Scientist: The target is a bacterial Nudix hydrolase domain-containing protein: MRCLFTMDTKDYPKDGKRIVRPSTRSIIIKENRLALVYSQKYHYYKFPGGGIEAQEDPKSALIRETLEETGLAVIPTSIREYGYVHRIQKGEPEGIFIQDNYYYFCETRQGVGGTHLDDYEEAEGFTLAFVTSEEALQENQLKDHASADPLMIQRESRVMNLLVAEGYLDKKR

The starting nanobody, numbered sequentially along its chain, is: QVQLVESGGGLVQAGGSLRLSCAASGFTIKYYSMAWYRQAPGKEREWVAAIGPLDGGTKYADSVKGRFTISRDNAKNTVYLQMNSLKPEDTAVYYCYVIPPGGYWGQGTQVTVSA

Predicted starting complex, target first:
Amino acid sequence: MRCLFTMDTKDYPKDGKRIVRPSTRSIIIKENRLALVYSQKYHYYKFPGGGIEAQEDPKSALIRETLEETGLAVIPTSIREYGYVHRIQKGEPEGIFIQDNYYYFCETRQGVGGTHLDDYEEAEGFTLAFVTSEEALQENQLKDHASADPLMIQRESRVMNLLVAEGYLDKKR
Amino acid sequence: QVQLVESGGGLVQAGGSLRLSCAASGFTIKYYSMAWYRQAPGKEREWVAAIGPLDGGTKYADSVKGRFTISRDNAKNTVYLQMNSLKPEDTAVYYCYVIPPGGYWGQGTQVTVSA
Repeated sequence: MRCLFTMDTKDYPKDGKRIVRPSTRSIIIKENRLALVYSQKYHYYKFPGGGIEAQEDPKSALIRETLEETGLAVIPTSIREYGYVHRIQKGEPEGIFIQDNYYYFCETRQGVGGTHLDDYEEAEGFTLAFVTSEEALQENQLKDHASADPLMIQRESRVMNLLVAEGYLDKKR
Repeated sequence: QVQLVESGGGLVQAGGSLRLSCAASGFTIKYYSMAWYRQAPGKEREWVAAIGPLDGGTKYADSVKGRFTISRDNAKNTVYLQMNSLKPEDTAVYYCYVIPPGGYWGQGTQVTVSA
């Protein structure tokens, strides 16, 4: 899988202990719109996905996390590699935190979704929408995100821009 | 601006039916999750039903499963709640809710089910 870009804060000792937390992200495109998760509390869009658990393969994590966050059932045979983002920063409380986010194109089954709508009142208010890259990028760029992770929001926005630049999305509007 | 306008409430006898409508303006409902909530006097607002974006699925609170059906008409930009086999316990103000972006409530419509 190709490296899309690296995010390196360079705020850690180079010989510090490494803590590695790999994650997967689903790229789902329908009608020239991305299936994204919106944070009502922090006003940003992100790709569905999350951490890969111990002994879990990345495709299994993709299916599980996408279902949990959005209610969308990924078709396993549709999963195709896109690329990964390498993130290195100071660890908490110390050391080096390393997180690779693996992005996959995938398709979803019809008639699935909305399975976690009673969870919309959770602290961050995550919800599924199908939005244009322009709508998502505007929200991520122009709104105040408060205490939300700015590197994560920047990462998601850069991936959206790459998808447009590479012709997977038409940014018409 | 985003607006949600509920209608179709009223007084009905137990065992009867009502169909609620939520007309939306200022956004396209097709691409967003939509929900119905209700609030009985002296109680907290509770989730009733939801429908996901596009051809997304539906989900219901246990208290209404098999009796209520949520649907939408994307051409009319309208969400519906078909309520069958109504019970006095269904008496409440019913609210339409859209979640992204920013979350919006309608003003509500009263449903009263008499014994």

All structures and binding outcomes here are computed, not measured.

In the first round, where does the binder's Pro100Arg variant land relative to the starting design?

Colleague: Above it in predicted binding, so it becomes the baseline. In CDR3, proline rests against target Tyr38 and Ala129, whereas arginine forms a salt bridge with target Glu135. Charge pairing may help, but the binder also shifts, bringing its Pro101 against target Tyr38 among other changes.

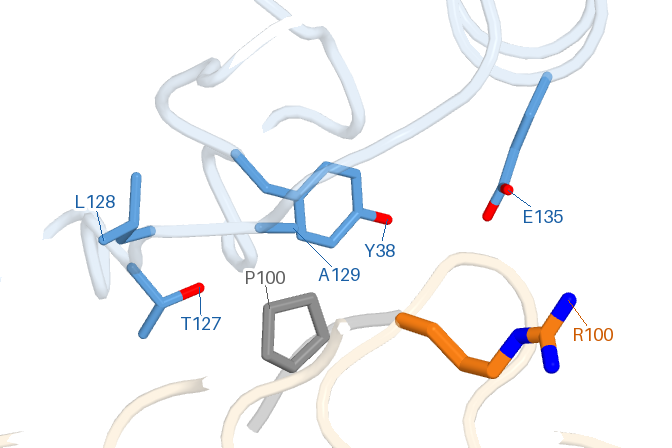
Pro100Arg near target Tyr38, Ala129 and Glu135, with the old side chain gray, the new one orange and target residues blue. The close-ups each come from a single predicted structure, whose polar contacts are dashed; the text goes by what most predictions agree on, which may be fewer bonds.

Scientist: Suppose Arg100Gly is introduced. What happens to binding?

Colleague: It is predicted to weaken, so arginine stays. Glycine gives up the salt bridge to target Glu135 and only grazes target Tyr38. It may also make the loop floppier.

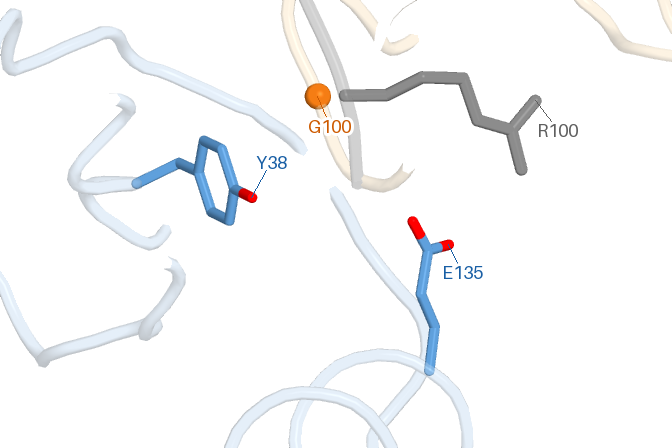
Arg100Gly with target Tyr38 and Glu135.

Scientist: Is binding diminished in the Tyr32Val variant?

Colleague: Yes, in the prediction. This CDR1 tyrosine lies against target Glu135 and hydrogen-bonds to it. Valine, shorter and lacking a hydroxyl, finds no lasting contact. The pose moves and binder Arg100 loses its salt bridge too, so tyrosine may help organize this patch.

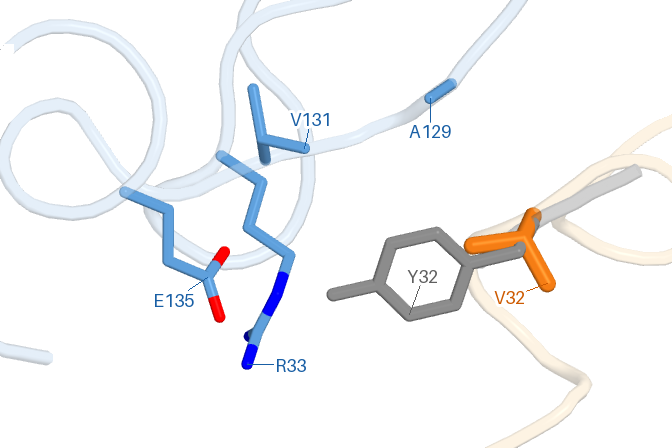
Tyr32Val with target Ala129, Val131 and Glu135.

Scientist: Relative to the baseline, is Ile99Lys a tighter or a looser binder?

Colleague: Neither; predicted affinity is about equal, and the baseline stands. Lysine keeps this CDR3 position's contacts with target Gln40 and Thr127 and reaches target Asp119, though without a salt bridge. Binder Tyr97 gains a hydrogen bond to target Gln40, while binder Lys59 loses its salt bridge to target Glu122.

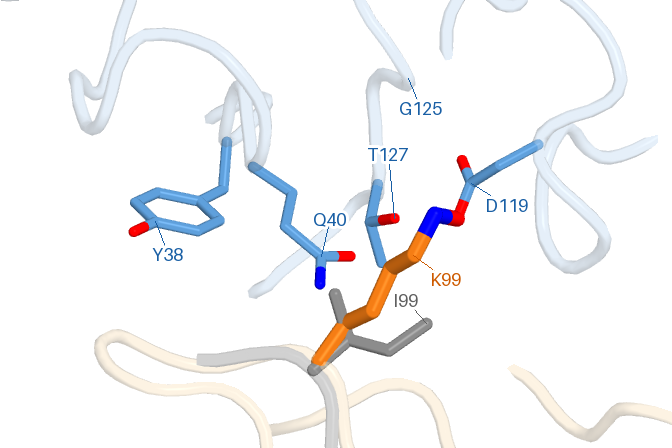
Ile99Lys with target Gln40, Asp119 and Thr127.

Scientist: What outcome would you anticipate for Pro53Phe?

Colleague: A steep decline in predicted binding. The CDR2 proline nestles against target Leu128 and Phe130, and with phenylalanine the binder cannot be placed reliably. The patch is hydrophobic, but the larger ring may not fit, or the loop may need proline's rigidity.

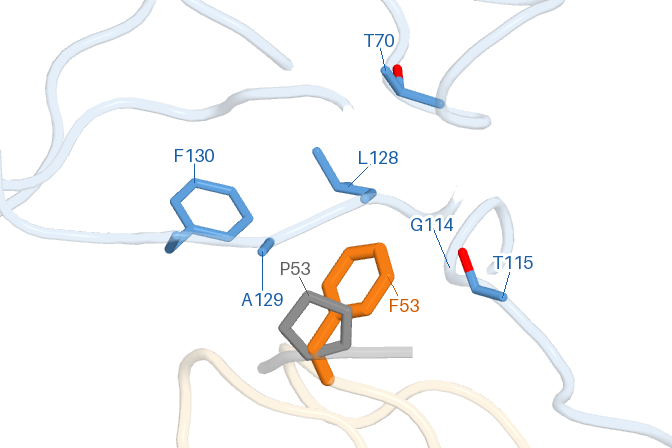
Pro53Phe with target Leu128 and Phe130.

Scientist: Were the binder to carry Pro101Leu, how would it fare?

Colleague: It is expected to do worse than the baseline. Proline in CDR3 touches target Tyr38, Tyr45 and Glu139; leucine keeps only the last. The binder moves and picks up contacts elsewhere, which apparently fail to replace proline's fit against the two aromatic rings.

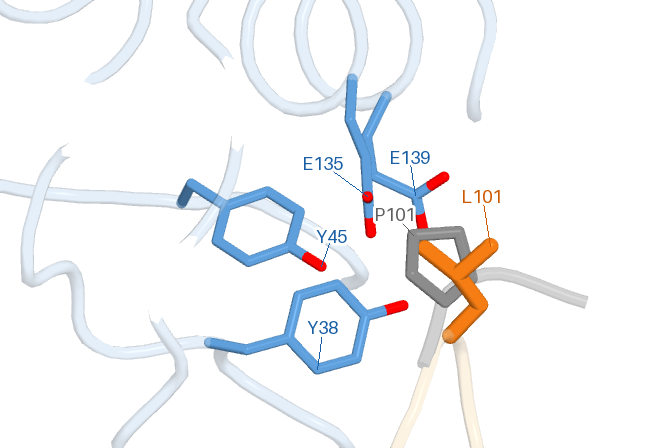
Pro101Leu with target Tyr38, Tyr45 and Glu139.

Scientist: Where does Ser33Gly land relative to the baseline?

Colleague: Below it, by prediction. This CDR1 serine hydrogen-bonds to the backbone of target Leu128, in a strand. Glycine hardly reaches that residue, suggesting that the small hydroxyl is a useful anchor.

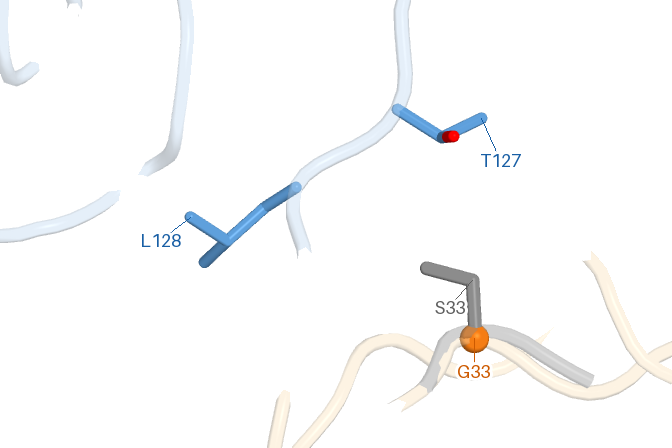
Ser33Gly with target Thr127 and Leu128.

Scientist: Suppose the mutation is Ile99Ala. What happens to binding?

Colleague: It is predicted to improve, and Ala99 joins Arg100 in the baseline. Alanine stays against target Thr127 but releases target Gln40, which hydrogen-bonds to binder Tyr97. As the pose adjusts, binder Leu54 meets target Lys30, while links to target Val112 and Glu122 disappear. The smaller side chain may let the binder settle better. The Tyr97 bond alone is an unlikely explanation, since it also appears with Ile99Lys.

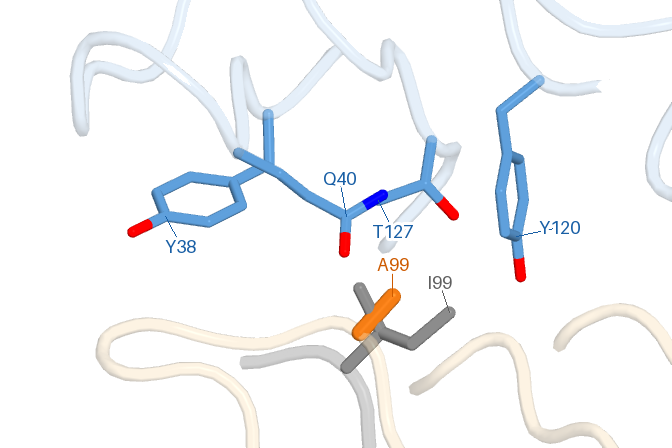
Ile99Ala with target Gln40 and Thr127.

Scientist: Is Leu54Ile tighter or looser than this baseline?

Colleague: Neither; modelled affinity is similar, so leucine remains in CDR2. Isoleucine keeps the hydrophobic contact with target Phe130 and drops the one with target Lys30, which seems to matter little.

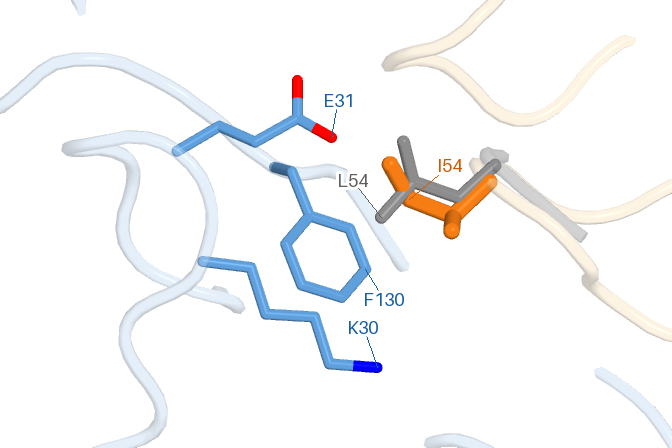
Leu54Ile with target Lys30 and Phe130.

Scientist: What would you anticipate from Tyr97Thr?

Colleague: Essentially no change in predicted binding, and it is not adopted. The CDR3 tyrosine touches and hydrogen-bonds to target Gln40, while threonine makes no stable contact. That bond to a target loop appears dispensable, perhaps because water can substitute.

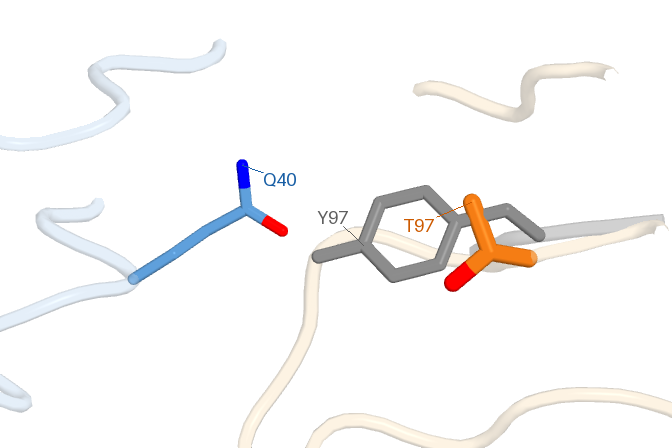
Tyr97Thr with target Gln40.

Scientist: How would a binder carrying Pro53Trp fare?

Colleague: Far worse than the baseline, the prediction says. Proline's contacts with target Leu128 and Phe130 give way to an uncertain binding arrangement. As with phenylalanine, excess bulk or an altered loop shape could be responsible.

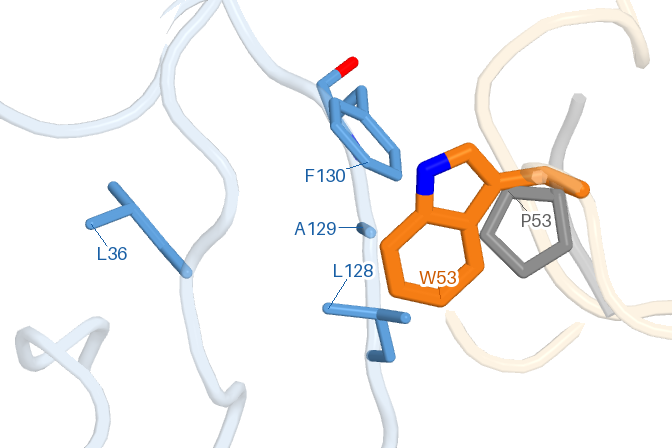
Pro53Trp laid onto the earlier design's pose, with target Leu128 and Phe130.

Scientist: Where does Asp55Gly land?

Colleague: Below the baseline in computed binding. This CDR2 aspartate leans on target Gln110 and hydrogen-bonds to it. With glycine the binder shifts, and the position merely brushes target Gly111 and Val112. Losing a polar partner for the glutamine probably contributes.

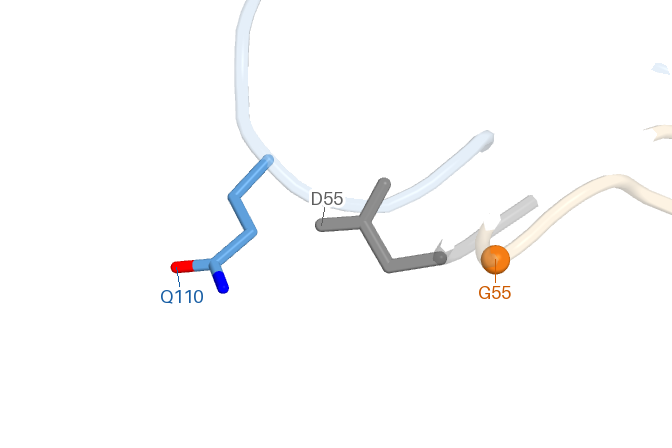
Asp55Gly with target Gln110.

Scientist: Suppose Pro101Val is introduced. What happens?

Colleague: Binding is expected to weaken. Valine only skims target Tyr38, Tyr45 and Glu139, where proline sits snugly. Binder Gly102 gains a backbone hydrogen bond to target Tyr38, apparently too little to compensate. Similar size seems no substitute for proline's ring.

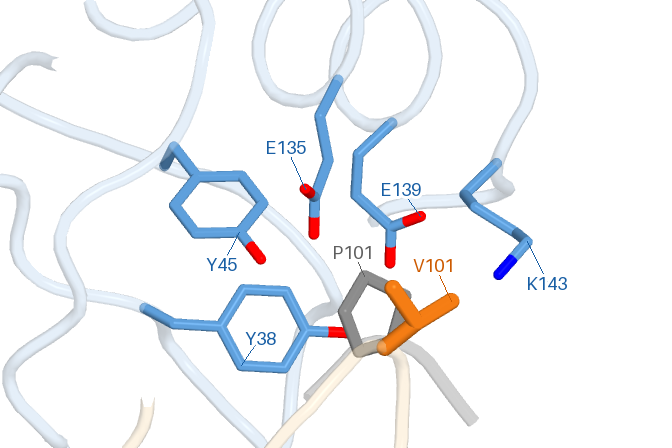
Pro101Val with target Tyr38, Tyr45 and Glu139.

Scientist: Is binding diminished with Pro101Met?

Colleague: Yes, predicted binding falls. In a shifted pose, methionine lies against target Glu135 and Glu139 but leaves target Tyr38 and Tyr45. Like leucine and valine, it suggests that being hydrophobic is not enough here.

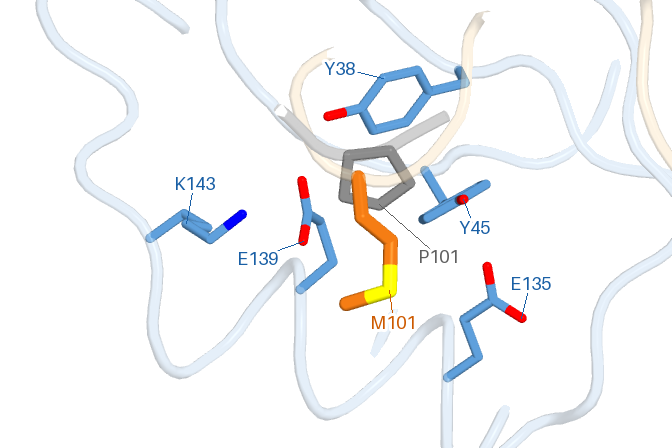
Pro101Met with target Tyr38, Tyr45, Glu135 and Glu139.

Scientist: Is the Tyr31Pro variant tighter or looser?

Colleague: Much looser, as modelled. This CDR1 tyrosine hydrogen-bonds to target Glu31, rests on target Arg33 and Phe130, and pairs backbone to backbone with the latter. Proline yields no dependable pose. It lacks the aromatic ring, hydroxyl and backbone amide hydrogen, so several interactions may fail together.

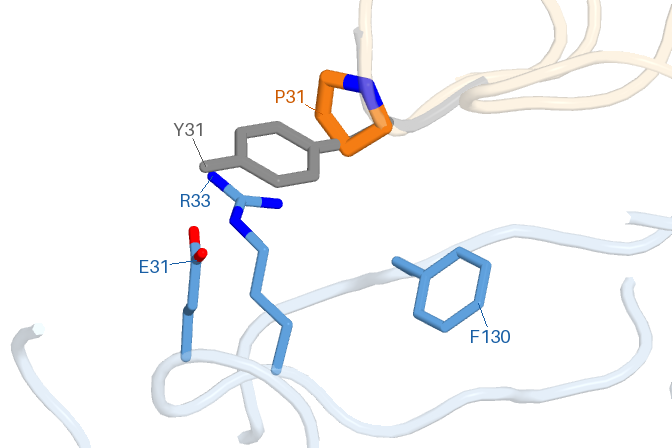
Tyr31Pro with target Glu31, Arg33 and Phe130.

Scientist: Were the binder to carry Ala50Ile, how would it fare?

Colleague: It is predicted to be on par with the baseline, which stays unchanged. Alanine in CDR2 touches target Leu117, and isoleucine loses that contact. The pose moves and binder Ser33 gains a bond between its backbone and that of target Leu128, possibly offsetting the loss.

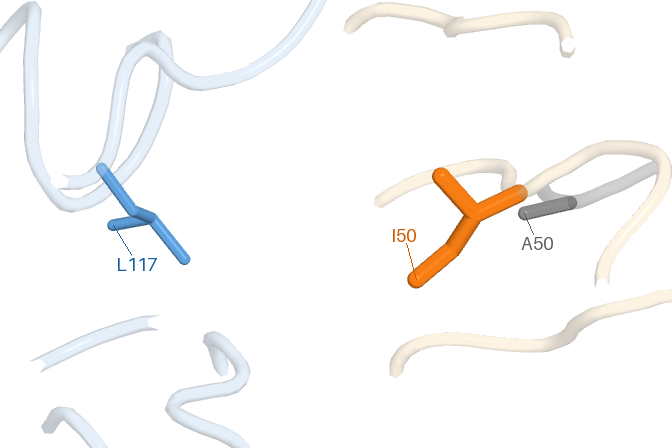
Ala50Ile with target Leu117.

Scientist: Which design comes out best overall?

Colleague: The one carrying Pro100Arg and Ile99Ala, predicted to bind far better than the start, with a confidently modelled interface: QVQLVESGGGLVQAGGSLRLSCAASGFTIKYYSMAWYRQAPGKEREWVAAIGPLDGGTKYADSVKGRFTISRDNAKNTVYLQMNSLKPEDTAVYYCYVARPGGYWGQGTQVTVSA

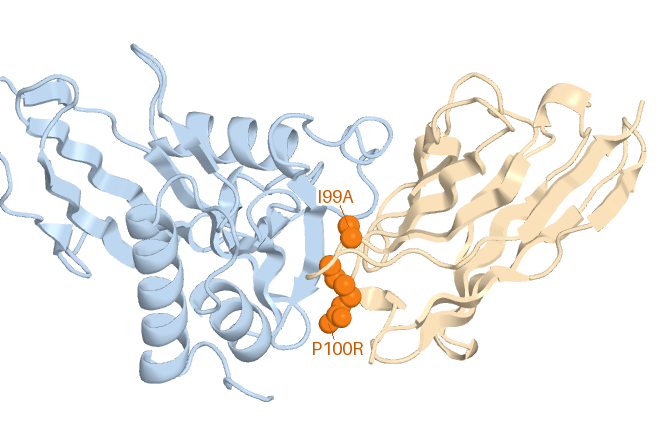
The whole final complex, with the target pale blue, the binder pale orange and the Pro100Arg and Ile99Ala side chains as orange spheres.

Scientist: What does this target want from a binder?

Colleague: The predictions favor a close fit along the target strand from Thr127 to Val131. In CDR1, that means tyrosines at binder positions 31 and 32, which also hydrogen-bond to target Glu31 and Glu135, and a small hydroxyl at 33. In CDR2, they favor proline at 53, leucine or isoleucine at 54 against target Phe130, and aspartate at 55 for target Gln110.

In CDR3, they favor a small alanine at 99 and proline at 101 against target Tyr38 and Tyr45. Arginine does best of the residues compared at 100, although its salt bridge is not among the final model's steady contacts. Binder positions 50 and 97 each tolerate the one replacement seen.

They argue against large aromatics at binder position 53, proline at 31, valine at 32, glycine at 33, 55 or 100, and trading the binder's Pro101 for an open-chain hydrophobic residue.